Substitutions in a nanobody designed against HypA

Target, hydrogenase maturation factor HypA: MHELSIAMSIIDVAQEEAAQRGVQVTAVHIKVGALSGVVADALRGSFEMACCDTPLAGSKLVIEEVPAMIQCPKCGVPKPVSSIQWFCCAECGSPGHEITQGKELQVTALEVAE

Starting nanobody (each chain numbered sequentially): QVQLQESGGGLVQPGGSLRLSCAASGFFIGLLGMSWVRQAPEKGLEWVSTINANGDTTYYKDSVKGRFTVSRDNAKNTLYLQMNSLKPEDAAQYYCARDRLLPLGEDDSGYSLRGQGTQVTVSS

Structure prediction before any mutation:
Amino acid sequence: MHELSIAMSIIDVAQEEAAQRGVQVTAVHIKVGALSGVVADALRGSFEMACCDTPLAGSKLVIEEVPAMIQCPKCGVPKPVSSIQWFCCAECGSPGHEITQGKELQVTALEVAE
Amino acid sequence: QVQLQESGGGLVQPGGSLRLSCAASGFFIGLLGMSWVRQAPEKGLEWVSTINANGDTTYYKDSVKGRFTVSRDNAKNTLYLQMNSLKPEDAAQYYCARDRLLPLGEDDSGYSLRGQGTQVTVSS
């Protein structure tokens, strides 16, 4: 449900740009963070299904999965989390309160063909 | 239907504050960067502020920097503009706008969607 709504939004945005340019979309690039609430495989499946009745049929969804990171107070730099349930530094175990990465859900670029 | 709807404009005295809202429907606002633009009578569209998709990077026109704050709440599908220390030159119709999605390697300005706007009037 959530992923299908997002997939439809991606298609609308991509098709609007492609129509303005008079080109065909061959791929859409997106970043999906571990903390986005979106499952990358589900989004890919939803995108494939939603494209079938559109000019984007056969287009590829290129997903960059972005891991969760926190500002580690002990290490003084951003570090991966040990789990997304606990925002603790994977290296030293210190809890962090500032998420520096992992909430991404953004469309970054198109690939097009003339 | 894909649309943006601005609200929160009104009449305010110089030095006053307003908070504008922009509600998105039909698409997930978090997919792209968003901007505020404005248009005063007899003038073209003027860029005011931009915020990236995540909301962690913001940009401002020099004349509003320090007075205006752009923010977004992607869970509520809403963009905001907090306007403080308003001046007569800030009076305009304010629009929220969605950034364009571009092909790889392109760097172009422009907007893929714009709302109907909300009027900000600053009077002594």

Nothing was measured: the structures and all effects on binding were a model's predictions.

Mutant 1 put arginine in place of the nanobody's Phe28 and glycine in place of Ala53. The predicted effect was strongly negative. Originally, the backbone of Phe28, in CDR1, hydrogen-bonded to target Ser9, and Ala53, in CDR2, rested against target Gln106. The mutant could not be placed reliably, leaving the cause unclear, and the starting design remained the incumbent.

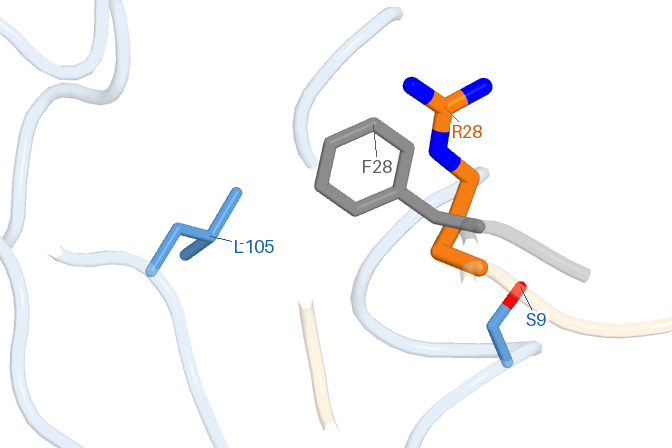
Arginine (orange) in place of Phe28 (gray), with target Ser9 and Leu105 (blue). Each close-up shows one of several predicted models, with close polar atoms joined by dashes; a bond that most other predictions lack is treated as absent in the text.

With tyrosine in place of Leu101 and glutamine in place of Ser112, both in CDR3, mutant 2 was far less likely to bind, by the model. Leu101 had occupied a nonpolar patch of target Val13, Ala14, Val107, Ala109 and Leu110, while Ser112 only grazed target Glu16. Tyrosine may have been too bulky, but no dependable complex emerged to show it.

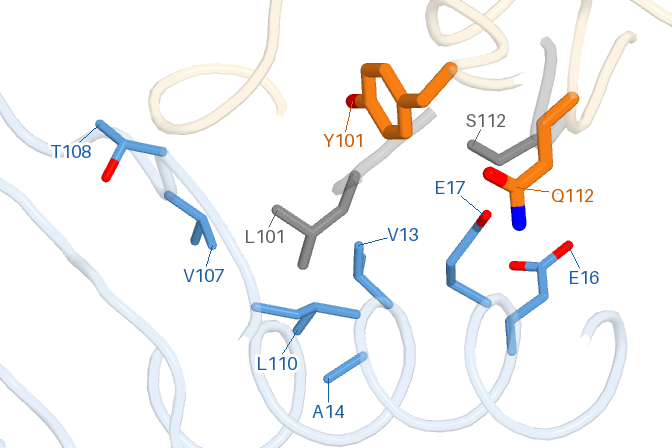
Tyr101 and Gln112 substitutions overlaid on the incumbent's pose, with target Val13, Glu16, Val107 and Leu110.

Mutant 3 had proline in place of both Arg100 and Leu104. Its predicted effect was also strongly negative, and its position uncertain. Arg100 had formed a salt bridge with target Glu17, and Leu104 a backbone hydrogen bond with target Leu110. Proline offers neither a charge nor a backbone NH, so either substitution could have hurt.

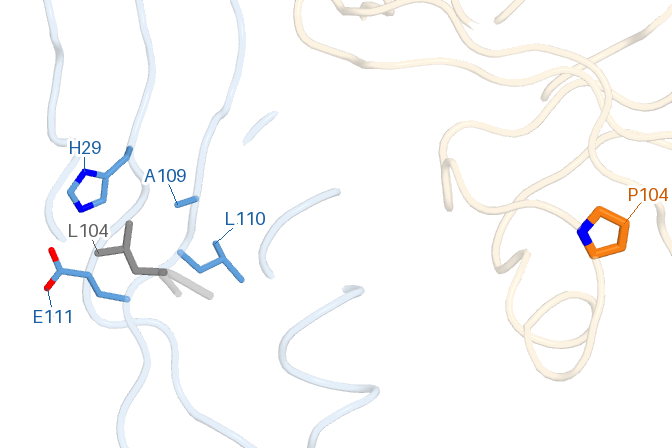
The Pro104 substitution overlaid on the incumbent's pose, with target His29, Ala109, Leu110 and Glu111.

Mutant 4 combined arginine in place of Phe28, glutamine in place of Gly30, isoleucine in place of Pro103 and proline in place of Leu104. The predicted effect was positive, and it became the incumbent. Ile103 lay against target Arg21 and Val112 as proline had, while the other new residues made little or no contact. The nanobody shifted, losing the Arg100 salt bridge but gaining hydrogen bonds from Ala53, Asn54 and Leu101 to target Gln106, Lys103 and Glu17, respectively. Arg28 and Pro104 had each appeared in a rejected mutant, so context probably mattered.

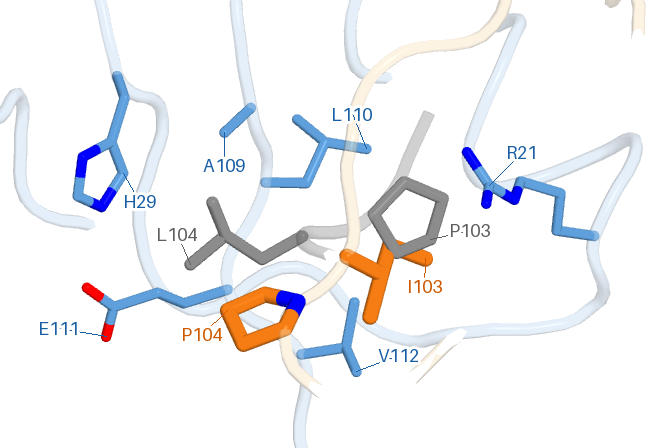
Ile103 and Pro104 substitutions, with target Arg21, His29, Leu110 and Val112.

Phenylalanine in place of Leu31, histidine in place of Arg100 and aspartate in place of Glu106 made mutant 5 much less likely to bind, by the model. Leu31 had nestled among target Ser9, Ile10, Leu105 and Val107, and Glu106 had paired with target Arg21. A ring might crowd the first site and a shorter acid miss the second, though no trustworthy structure was obtained.

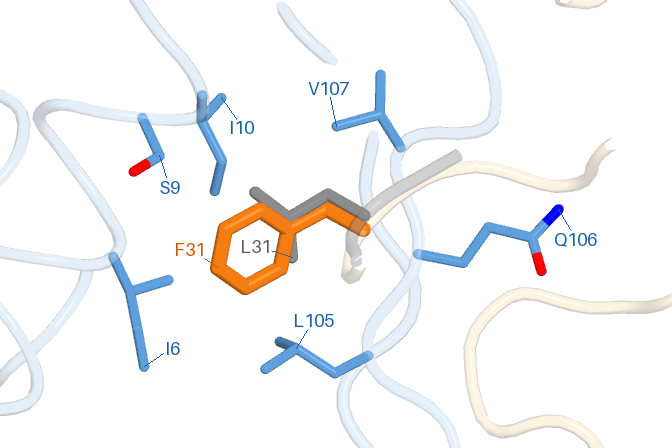
The Phe31 substitution, with target Ser9, Ile10, Leu105 and Val107.

For mutant 6, with threonine in place of Asp99 and valine in place of Ile103, the predicted effect was negative. Thr99 lost a faint contact with target Glu17. Valine, one carbon smaller than isoleucine, still met target Val112 but no longer packed against Arg21, suggesting that reach was useful there.

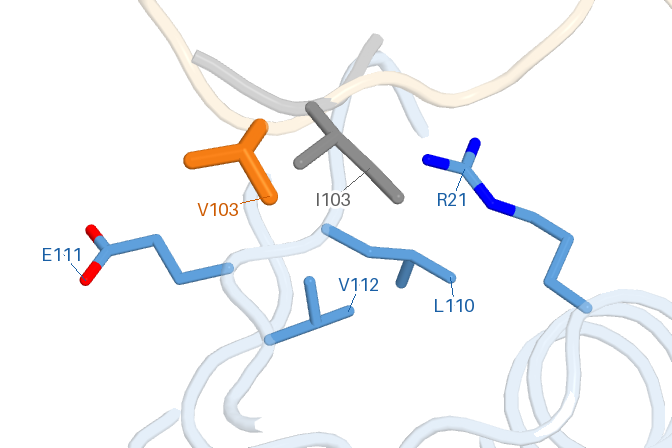
The Val103 substitution, with target Arg21, Leu110 and Val112.

Mutant 7 carried lysine in place of Leu102 and arginine in place of Glu106. By the model it was more likely to bind, and both substitutions were kept. Lys102 preserved the backbone hydrogen bonds to target Thr108 and Leu110, Arg106 gave up the salt bridge to target Arg21, and Asn54 gained packing against target Lys103. These contacts did not clearly explain the gain.

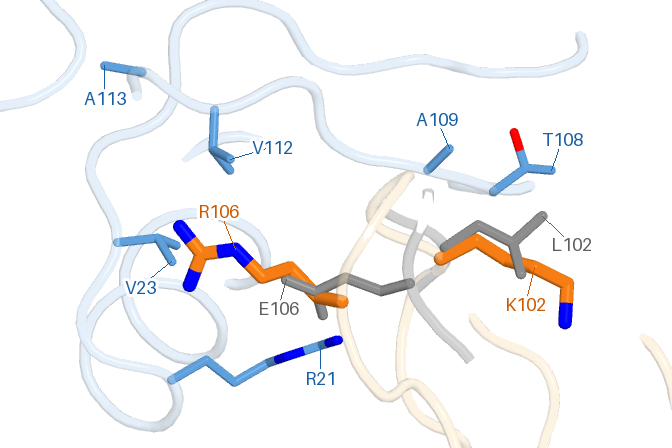
Lys102 and Arg106 substitutions, with target Arg21, Val23, Thr108 and Val112.

In mutant 8, phenylalanine in place of Ile29, glycine in place of Ala53 and glutamate in place of Asp99 had a positive predicted effect, giving a new incumbent. Phe29 made no lasting target contact, Glu99 only brushed target Gln106, and Gly53 kept its backbone bond to that glutamine. Arg28 now hydrogen-bonded to target Ser5 and Ser9 and lay against Ile6, although Asn54 and Ser112 of the nanobody lost hydrogen bonds. The benefit may have been indirect, through a repositioned CDR1.

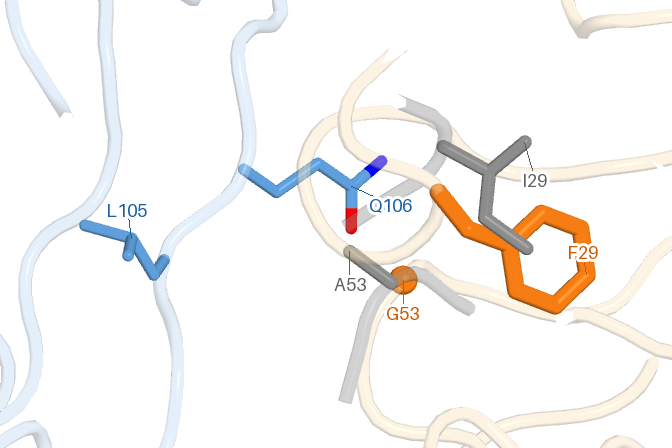
Gly53 and Phe29 substitutions, with target Leu105 and Gln106.

Mutant 9 placed leucine in place of Arg28 and tryptophan in place of Leu31. The predicted effect was large and negative. Leucine could not reproduce arginine's hydrogen bonds to target Ser5 and Ser9. Tryptophan reached further than its predecessor, to target Ile30 and Val32, but that wider contact evidently either failed to compensate or brought crowding of its own.

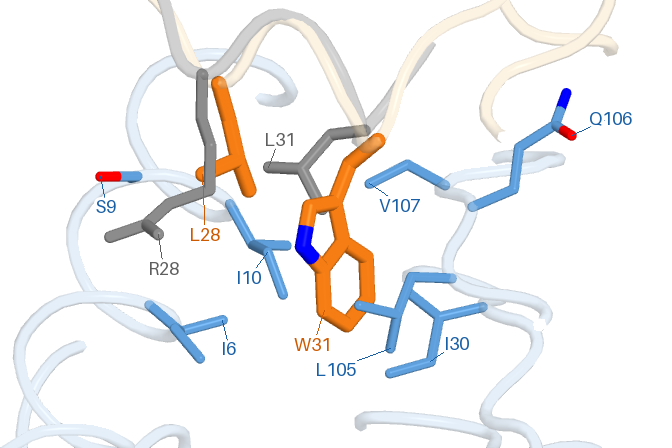
Trp31 and Leu28 substitutions, with target Ile6, Ser9, Ile10, Ile30 and Val107.

With histidine in place of Leu101 and methionine in place of Lys102, mutant 10 was far less likely to bind, by the model. His101 lost leucine's packing against target Glu17, Val107 and Leu110, and took over the backbone bond to Leu110 from nanobody position 102. Met102 lay toward target Arg21 and Val112. CDR3 appeared to have slipped along the target strand.

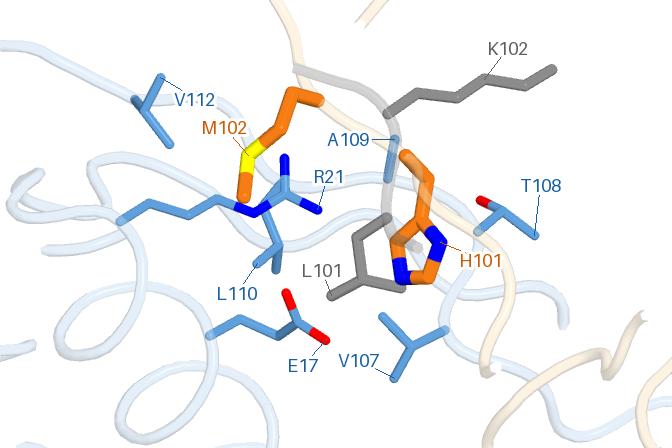
His101 and Met102 substitutions, with target Glu17, Arg21, Thr108, Leu110 and Val112.

Mutant 11 had methionine in place of Gln30, glutamate in place of Leu101 and asparagine in place of Ser112, with a negative predicted effect. Met30 lost a hydrogen bond to the backbone of target Lys103, whereas Asn112 maintained one to target Gln20. Glu101 retained leucine's packing partners but brought a negative charge into nonpolar surroundings beside target Glu17, probably at a cost.

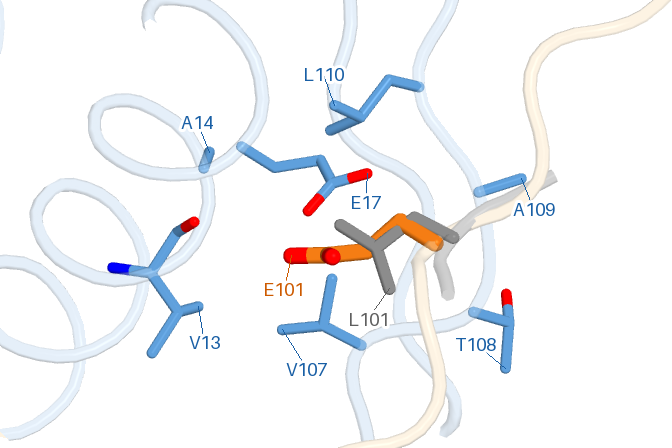
The Glu101 substitution, with target Glu17, Val107, Ala109 and Leu110.

Isoleucine in place of Leu101 and glycine in place of Asp108 left mutant 12 about as likely to bind, by the model, and the incumbent stayed. Isoleucine, similar in size and equally nonpolar, covered much the same patch and added target Val13, although Lys102 lost its bond to target Thr108. Nanobody position 108 only skimmed target Arg21 either way.

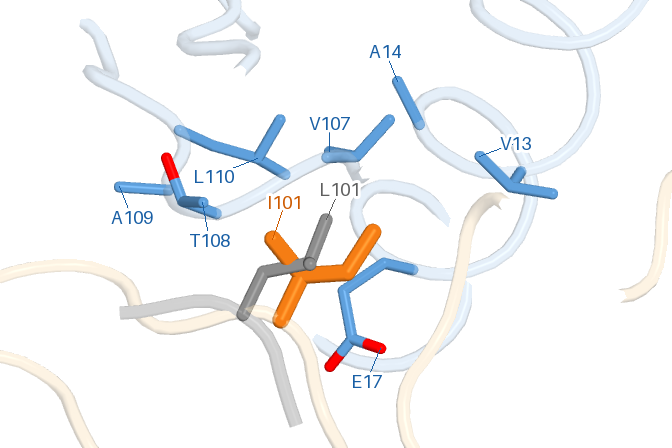
The Ile101 substitution, with target Val13, Glu17, Val107 and Leu110.

Mutant 13 introduced serine in place of Gly53 and leucine in place of Glu99. The predicted effect was strongly negative. Both residues gained contacts: Ser53 bonded to the backbone of target Leu105, and Leu99 met target Val13, Val107 and Leu110. However, Arg28, Leu31 and Arg100 lost packing against target Ile6, Val107 and Arg21, respectively, so the new contacts may have displaced better ones.

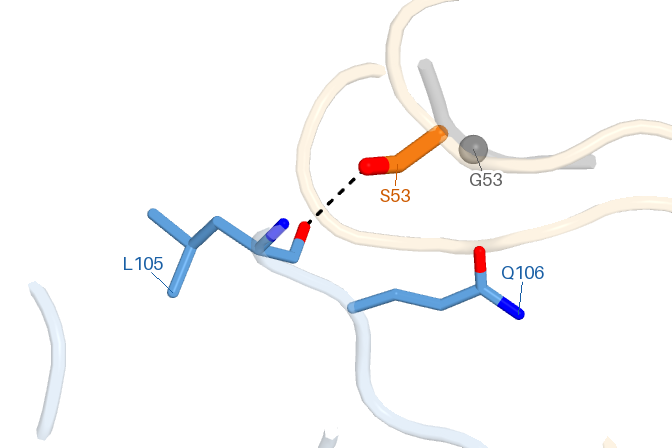
The Ser53 substitution, with target Leu105 and Gln106.

Mutant 14 carried isoleucine in place of both Arg28 and Leu32, lysine in place of Arg100 and valine in place of Leu101. The model made it much less likely to bind. Ile28 lacked the side-chain bonds to target Ser5 and Ser9, and Lys100, despite its charge, did not keep the incumbent's regained salt bridge to target Glu17. Val101 lost packing against target Thr108, while Ile32 added target Val107. The missing polar contacts were a plausible cause.

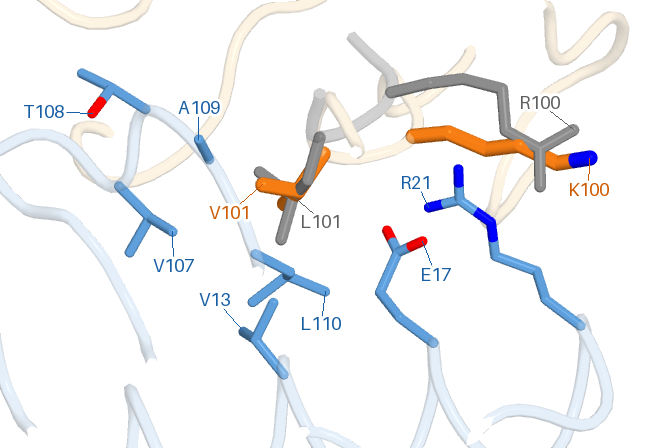
Val101 and Lys100 substitutions, with target Glu17, Arg21, Val107 and Thr108.

Phenylalanine in place of Leu32, glutamine in place of Glu99 and tyrosine in place of Leu101 gave mutant 15 a strongly negative predicted effect. Gln99 had no stable target contact, and both rings pressed against target Val13. Arg28 lost its bond to target Ser9, and Leu31 its packing against target Ser9 and Ile10, as though the added bulk had shifted CDR1 on the helix.

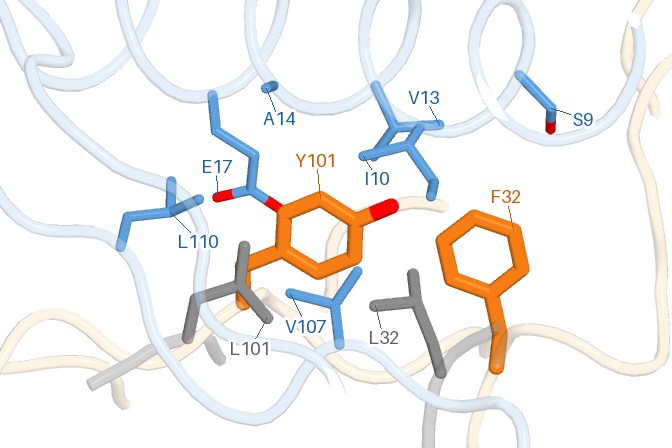
Tyr101 and Phe32 substitutions, with target Ser9, Ile10, Val13 and Glu17.

Mutant 16, with asparagine in place of Leu32, aspartate in place of Arg100 and glutamate in place of Asp108, was far less likely to bind, by the model. No reliable arrangement was found. Asparagine would put a polar group where leucine had covered target Val13, and aspartate could repel target Glu17, which arginine had attracted.

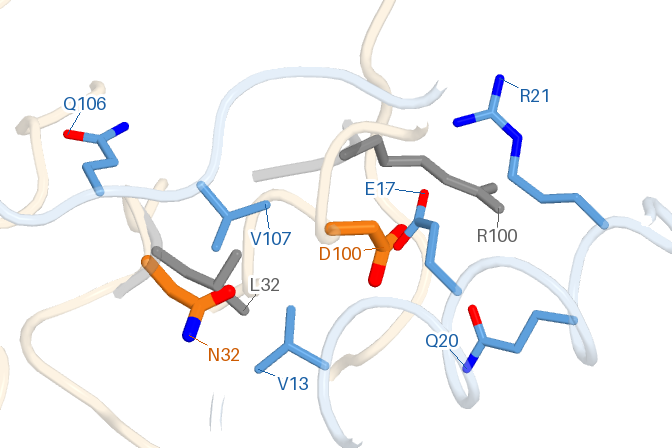
Asp100 and Asn32 substitutions overlaid on the incumbent's pose, with target Val13, Glu17 and Arg21.

The best design was mutant 8, with a confidently modelled interface and a far better predicted chance of binding than the start. It had accumulated Arg28, Phe29, Gln30, Gly53, Glu99, Lys102, Ile103, Pro104 and Arg106.

Final nanobody: QVQLQESGGGLVQPGGSLRLSCAASGFRFQLLGMSWVRQAPEKGLEWVSTINGNGDTTYYKDSVKGRFTVSRDNAKNTLYLQMNSLKPEDAAQYYCARERLKIPGRDDSGYSLRGQGTQVTVSS

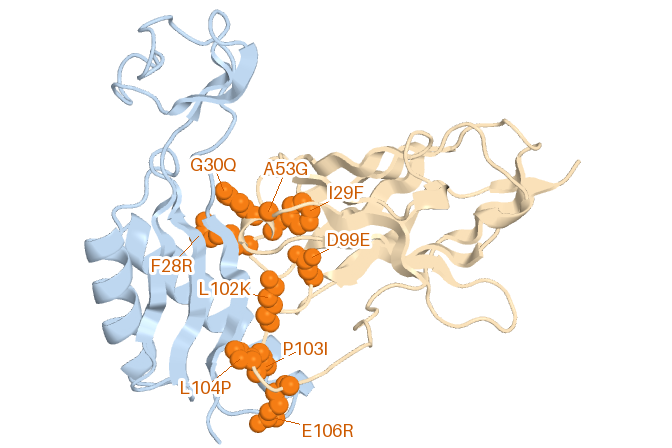
The final complex, with the target pale blue, the nanobody pale orange and side chains differing from the start as orange spheres.

The predictions favored medium-sized aliphatic side chains against HypA's N-terminal helix and the strand around its Val107: leucine at nanobody positions 31 and 32, leucine or isoleucine at 101, and isoleucine at 103. Backbone hydrogen bonds from Leu31, Gly53 and Lys102 held that strand. Around this core, the favored design had Arg28 bonding to target Ser5 and Ser9, Gln30 to the backbone of target Lys103, Arg98 and Arg114 pairing with target Glu16, and Arg100 with target Glu17.

Substitutions always came in groups, so these preferences were inferences. The predictions argued against aromatic rings at 31, 32 or 101, acids facing target Glu17, removing Arg28 or Arg100 once established, and extra contacts gained at the expense of the core.